# Mutating a minibinder against an ArsR family transcriptional regulator

The target was an ArsR family transcriptional regulator: MRSASARHPEPIRREPRFRYSLPMASTEDPAPVSADVEALLRNPEGNLEAISETADLFKALATPSRLKMLLVLAHGEATVTHIVESTGLSQPLVSQHLKFLRGLHLVGVNRIGREAYYSLKDDHVAHIILDALAHTVELHEH

The starting minibinder was: PSEERIEELEESLAELLRDLDREDGESEETTRRAYALPRAMNELSEEQWDRVMIRAGERLEAMQA

Backbone model:
């Protein structure tokens, strides 16, 4: 005798899934890097501030809470409420992280009326996050 | 890290968040201050970071009262 319980898949949150396929999937640099980046490739000590800031960028990404929020934004603009619903983080925590991420120039905000819409600052930020995740996911294919 | 160091981070973060709200808040100075905080993050657990974020927000509200 077997009772079939009405186990629903988690219906609503499943549909707005992260989309982590990279646009173009061209993560290598088919486009030339800027002259400033080329100079750093030849002489990393020529701009130690840029190296240090890049290291600090990776430290800022090294927290699962912030990474989850940035993944939500990789799908498109989101409000604080949407990010709260998508990540399960508390609203005070989400709000403070977003302000801090704005100070790091990892996210932007566009205020329309009384709503604030957050987004990744640019395509560079999106590529960094998505390429890192793609790399780590692919490690498990061996 | 010590409680004193964590309280210093809370205060620094609250001041940064306050300054980011100003009309000229996205300056080279606030950018450098914002990037200095992740250097300290290696010493904090995720729970400690979440606490710092919440408490910095509380300090910010007190500054604006």
């Amino acid at each position: 005798m077997r009772s079939a319980s009405a186990r629903h898949p988690e219906p609503i949150r499943r549909e707005p899934r992260f989309r982590y396929s990279l646009p173009m999937a061209s993560t290598e640099d088919p486009a030339p890097v800027s002259a400033d980046v080329e100079a750093l490739l030849r002489n990393p000590e020529g701009n130690l501030e840029a190296i240090s800031e890049t290291a600090d960028l990776f430290k800022a990404l090294a927290t699962p809470s912030r990474l989850k929020m940035l993944l939500v934004l990789a799908h498109g603009e989101a409000t604080v409420t949407h990010i709260v619903e998508s990540t399960g983080l508390s609203q005070p925590l989400v709000s403070q992280h977003l302000k801090f991420l704005r100070g790091l120039h990892l996210v932007g905000v566009n205020r329309i009326g009384r709503e604030a819409y957050y987004s990744l600052k640019d395509d560079h930020v999106a590529h960094i996050i998505l390429d890192a995740l793609a790399h780590t996911v692919e490690l498990h294919e061996h | 890290p010590s409680e004193e160091r964590i309280e210093e981070l809370e205060e620094s973060l609250a001041e940064l968040l306050r300054d980011l709200d100003r009309e000229d808040g996205e300056s080279e100075e606030t950018t450098r201050r914002a990037y200095a905080l992740p250097r300290a993050m290696n010493e904090l657990s995720e729970e400690q970071w979440d606490r710092v974020m919440i408490r910095a927000g509380e300090r910010l509200e007190a500054m604006q009262a």

All structures and effects on binding were computed rather than measured, so they are best read as plausible guesses.

## The binder's loop and helices

Round 1 combined E26Q in the binder's loop with M53N in its third helix, and scored below the starting design. The mutations removed a negative charge and replaced a hydrophobic side chain with a short polar one. Neither design could be placed reliably on the target, so contacts offered no explanation. The start remained the working design.

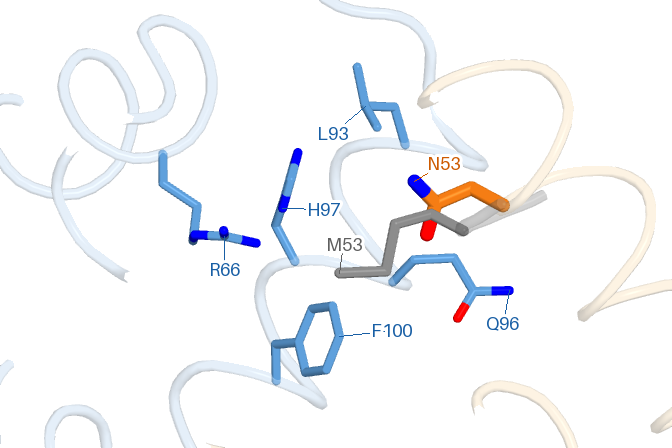
Binder mutation M53N is shown with the old side chain in gray, the new one in orange, and target residues including Q96, H97 and F100 in blue. These views use one predicted model apiece and draw its polar contacts as dashes; the discussion ignores those that don't recur across predictions.

Round 2 paired L17F in helix 1 with Y35W in helix 2, giving a far better predicted binder that became the working design. The binder now had a well-defined position. Its F17 lay against target Q96, K99 and F100, while its W35 touched target D56, L57, A60, L104 and L106 and formed a hydrogen bond with the L104 backbone. The larger aromatic side chains probably anchored both helices on nonpolar surface, although their separate contributions were unknown.

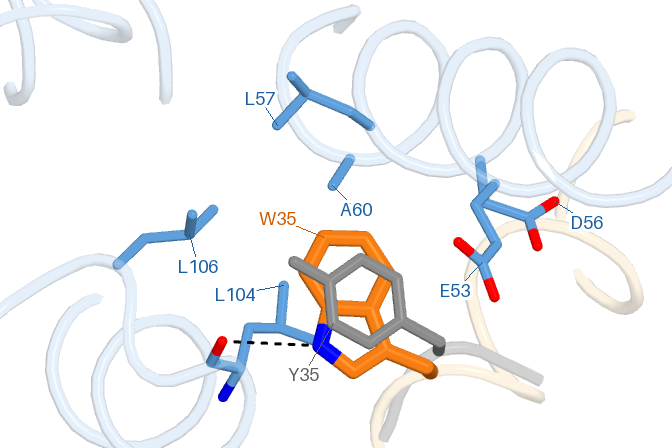
Binder mutation Y35W is shown among target E53, D56, L57, A60, L104 and L106.

In round 3, D50N in helix 3 left predicted binding about the same and was not kept. Like the aspartate, the asparagine made hydrogen bonds to target S65 and H97 and rested against L93. This suggested that the position did not need a negative charge, provided that its shape and hydrogen bonding were preserved.

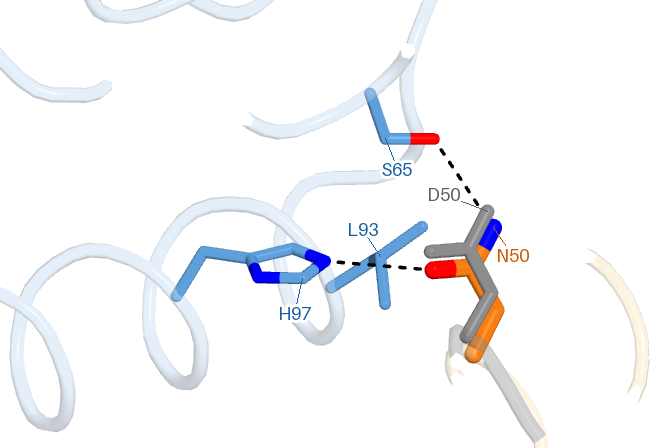
Binder mutation D50N appears with target S65, L93 and H97.

## Around target F100 and G103

The mutations of round 4, L20N and A34I, were predicted to diminish binding and were dropped. Binder L20 had covered target G103, which the asparagine only grazed. Binder I34 kept the alanine's contacts with target G103 and L104 and also reached F100. Elsewhere, the backbone of binder G25 gained a hydrogen bond to target H105, but binder L13, E26 and W35 lost interactions with target F100, R102 and A60, respectively. Extra bulk at position 34 may have shifted the binder, though losing the leucine could also have been responsible.

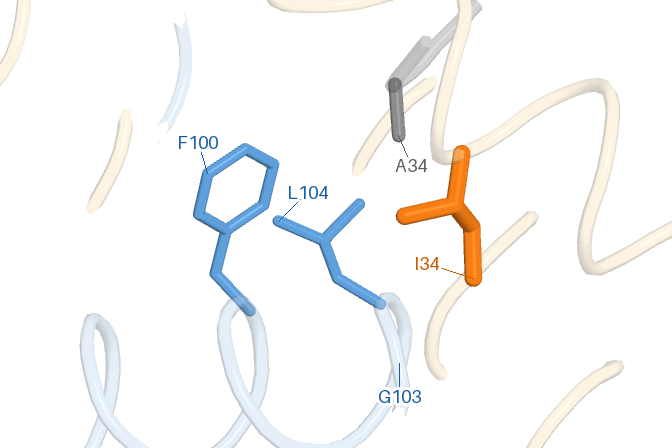
Binder mutation A34I is drawn beside target F100, G103 and L104.

Round 5 introduced L13Q and M53A, and the result was expected to be a far weaker binder. In the working design, binder L13 touched target F100, and binder M53 lay across target Q96, H97 and F100. With one made polar and the other shortened, the complex no longer had a dependable predicted arrangement. The pair was discarded.

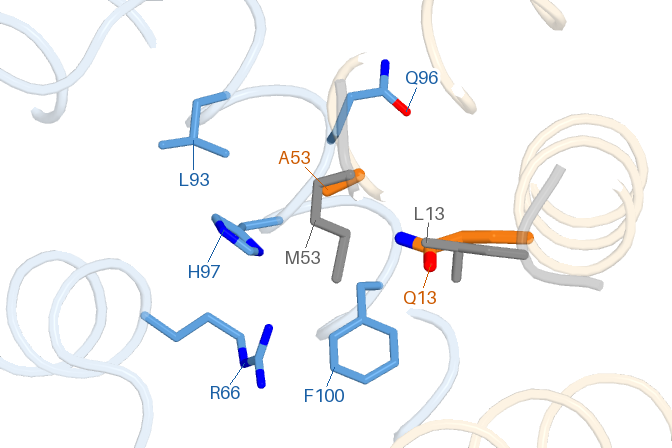
Binder mutations L13Q and M53A are shown with target R66, L93, Q96, H97 and F100.

Round 6 tested L13Q alone, which scored far below the working design and was also discarded. Exchanging the leucine beside target F100 for glutamine was enough to make the binder's placement uncertain, probably because an amide is a poor substitute in a hydrophobic contact. L13Q could therefore account for the previous result, leaving the effect of M53A unresolved.

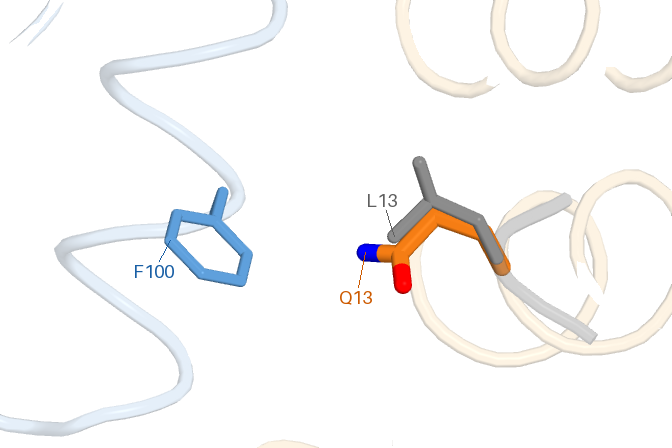
Binder mutation L13Q appears beside target F100.

In round 7, F17Y produced a poorer predicted binder, so phenylalanine stayed. The tyrosine still lay against target K99 and F100, but traded packing on Q96 for a hydrogen bond to its backbone. Binder E26 gained contact with target H105, while binder D50 lost its hydrogen bond to target S65. A hydroxyl must shed water to enter an interface, and the new bond may not have repaid that cost.

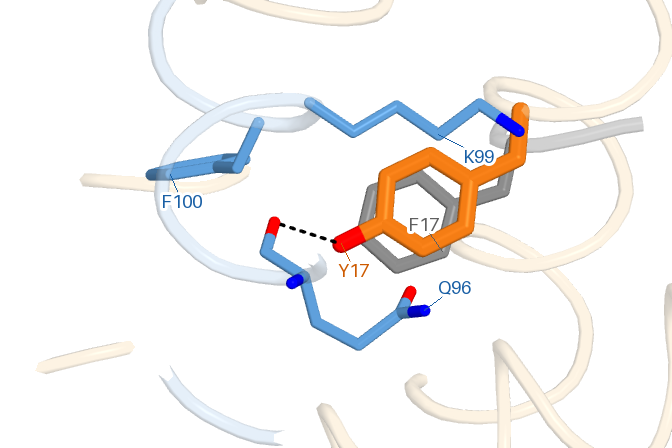
Binder mutation F17Y is shown with target Q96, K99 and F100.

Round 8 brought F17M together with L37R, a combination that was predicted to diminish binding and was set aside. Binder M17 reached target K99 and F100 but no longer Q96. Binder R37 touched target F100, as the leucine had, and binder E26 lost its salt bridge to target R102. Either losing the rigid ring or placing a charge beside a hydrophobic cluster could have caused the decline.

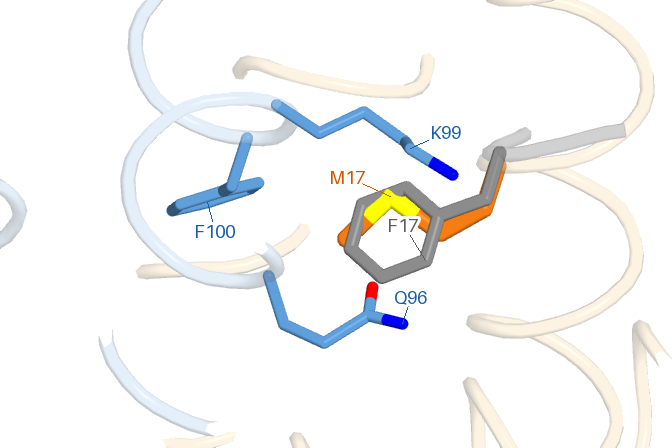
Binder mutation F17M is drawn with target Q96, K99 and F100.

With M53Y, round 9 scored below the working design, which stayed unchanged. The tyrosine preserved the methionine's contacts with target Q96, H97 and F100 and added a hydrogen bond to R66. However, binder W49 came away from target R66 and F100, and binder M41 replaced N42 against target K59. The bulky ring may have crowded W49, one helical turn away, costing more than its hydrogen bond supplied.

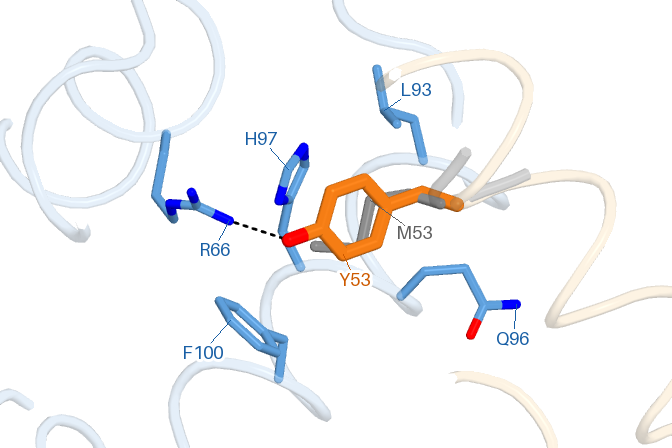
Binder mutation M53Y appears among target R66, L93, Q96, H97 and F100.

## Binder helix 2 beside target A60

In round 10, P38M was predicted to boost binding greatly and joined the working design. The proline had touched target K59, A60 and F100; methionine retained these and extended to D56 and L104. It probably filled the space more completely, and it also restored the backbone NH that proline lacks, which may have steadied helix 2. The gain came even though binder T31 lost its hydrogen bond and packing with target H105, and binder L37 lost contact with target F100.

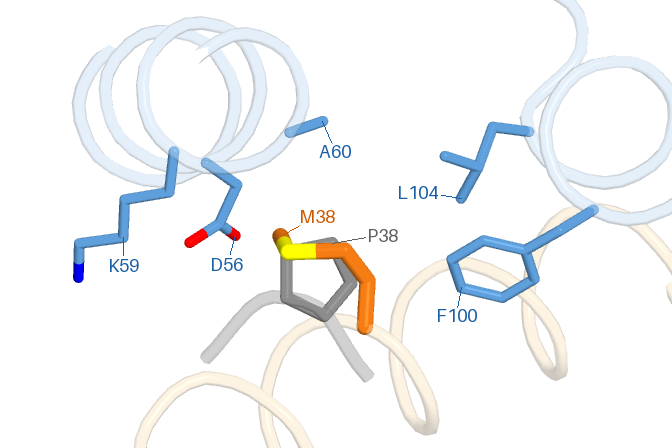
Binder mutation P38M is shown among target D56, K59, A60, F100 and L104.

## The binder's loop and the interface edges

Round 11 combined L16E with E26R, giving a design that was expected to be a weaker binder and was not kept. Binder E26 had formed salt bridges with target R102 and K121, whereas arginine lay against H105 instead. Binder position 16 lost its faint contact with target F100. Binder T31 regained its interactions with target H105, but the backbone of binder L20 lost a hydrogen bond to target R102. Charge reversal beside basic residues was a plausible cause, though it was not tested alone.

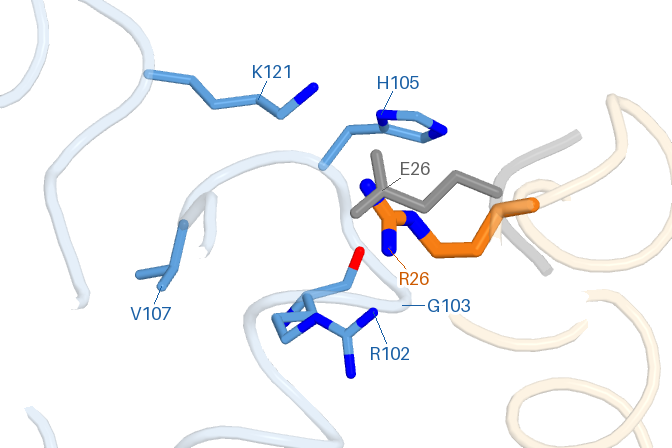
Binder mutation E26R is drawn with target R102, G103, H105, V107 and K121.

E26D and D50Y, in round 12, made a poorer predicted binder and were dropped. Binder D26 kept the negative charge but had no lasting target contact, presumably because it was too short. Binder Y50 still touched target L93 but lacked the hydrogen bond to H97, and binder E46 lost its bond to the backbone of target S65. New packing of binder L16 on target F100 and binder T31 on target H105 apparently did not offset these polar losses. Either mutation could have been responsible.

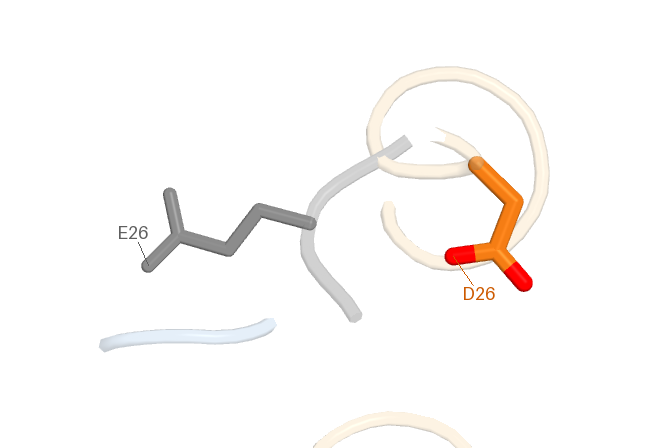
Binder mutation E26D is shown with the old binder laid onto the new pose and no target residue close enough to draw.

Round 13 tried L13F with L60A and scored below the working design, so both leucines stayed. Binder F13 met target F100 as leucine had, while binder A60 lost the leucine's marginal contact with target K99. Binder L20 gained contact with target K99, and binder M38 lost contact with target L104. These small shifts did not clearly explain the result.

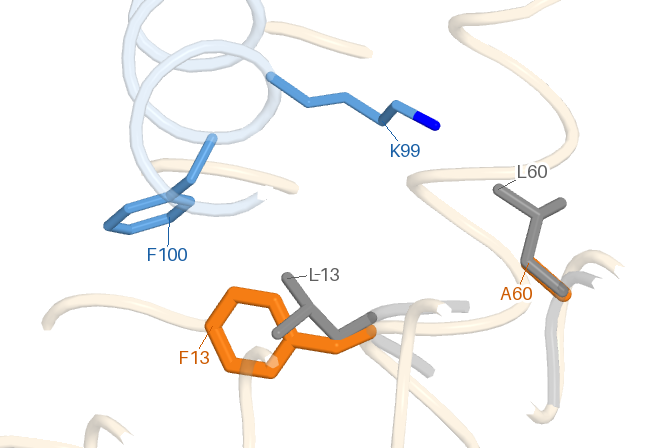
Binder mutations L13F and L60A appear with target K99 and F100.

In round 14, T31R scored about level with the working design and was not adopted. Threonine had only brushed target G103 and H105, whereas arginine settled against H105. Binder L16 gained packing on target F100, but the backbone hydrogen bond from binder L20 to target R102 disappeared. The gains and the loss may simply have balanced.

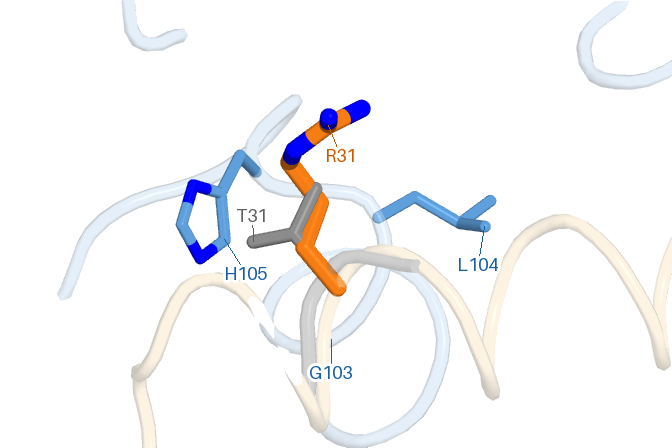
Binder mutation T31R is shown beside target G103, L104 and H105.

## Binder helices 2 and 3 near target R66 and L93

Round 15 introduced M38E and N42E, which together were predicted to diminish binding and were not retained. Binder E38 formed a salt bridge with target R66, and binder E42 added one to its position's existing contact with target K59. Binder L16, L37 and M41 also gained contact with target F100. Yet of the methionine's target partners, E38 kept only A60 and F100, losing D56, K59 and L104. The salt bridges probably could not repay the lost packing and the cost of partly burying charge.

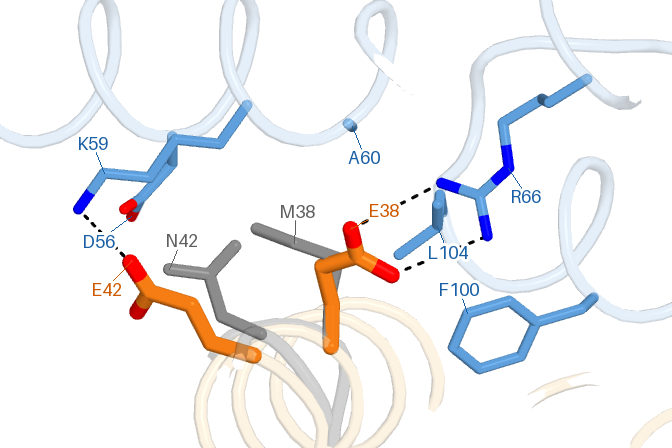
Binder mutations M38E and N42E are drawn with target D56, K59, A60, R66, F100 and L104.

Round 16 paired W49F with M53I, yielding a better predicted binder that became the working design. Binder F49 kept the tryptophan's contacts with target R66 and F100 and added H97. Binder I53 touched target Q96, H97 and F100, just as methionine had. A smaller ring beside a less flexible hydrophobic side chain may have fitted more snugly, but neither mutation could be credited alone.

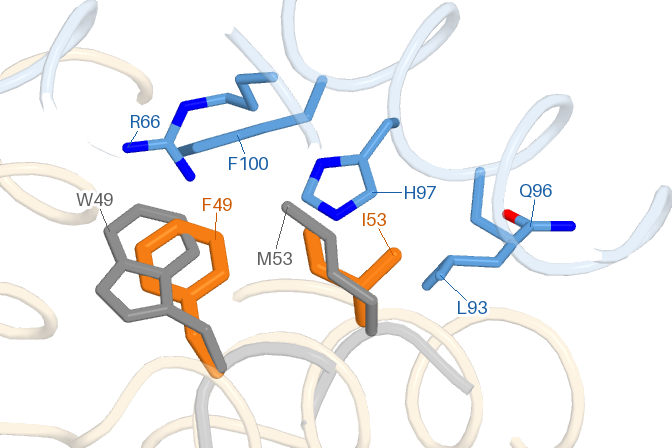
Binder mutations W49F and M53I appear among target R66, L93, Q96, H97 and F100.

In round 17, S27T and I54V made no appreciable difference to predicted binding and were not carried forward. Neither serine nor threonine at binder position 27 engaged the target consistently. Binder V54 still touched target L93 but no longer P92, suggesting that the P92 contact contributed little.

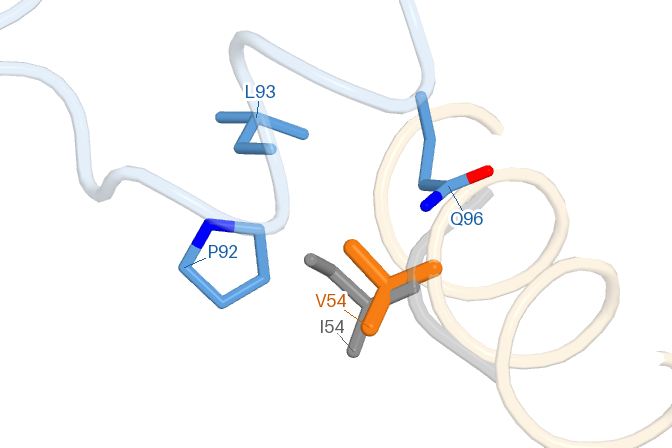
Binder mutation I54V is shown with target P92, L93 and Q96.

## The whole interface

The best design overall came from round 16, carried L17F, Y35W, P38M, W49F and M53I, and was expected to be a far stronger binder than the start, with a confidently modelled interface.

Its sequence was: PSEERIEELEESLAELFRDLDREDGESEETTRRAWALMRAMNELSEEQFDRVIIRAGERLEAMQA

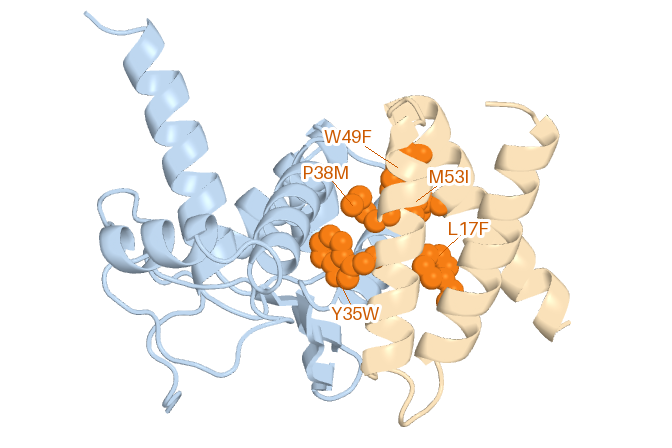
The final complex is shown with the target in pale blue, the binder in pale orange, and side chains that differ from the start as orange spheres.

The predictions favored a hydrophobic cluster around target F100, supplied by all three binder helices: leucine at 13, phenylalanine at 17, methionine at 38, and phenylalanine at 49 paired with isoleucine at 53. Alongside it they favored tryptophan at binder position 35, introduced with F17, covering the patch around target L57, A60, L104 and L106. Binder L20 and the small A34 covered target G103.

Polar contacts surrounded this core. The favored design had a glutamate at binder position 26, long enough to reach target R102, and a compact hydrogen-bonding residue at 50, either aspartate or asparagine, for target S65 and H97. Binder D21 and R39 formed salt bridges with target K99 and D56, respectively, and binder E46 hydrogen-bonded to target S65, although these positions were never varied.

The clearest things to avoid in the binder were glutamine at 13 and tyrosine at 17 or 53, each tested alone. Paired mutations argued more tentatively against shortening or reversing the charge of E26, enlarging A34, and placing glutamates at 38 and 42. Across the series, the predictions favored well-fitted nonpolar side chains around target F100 over extra hydrogen bonds or salt bridges gained at the expense of that packing.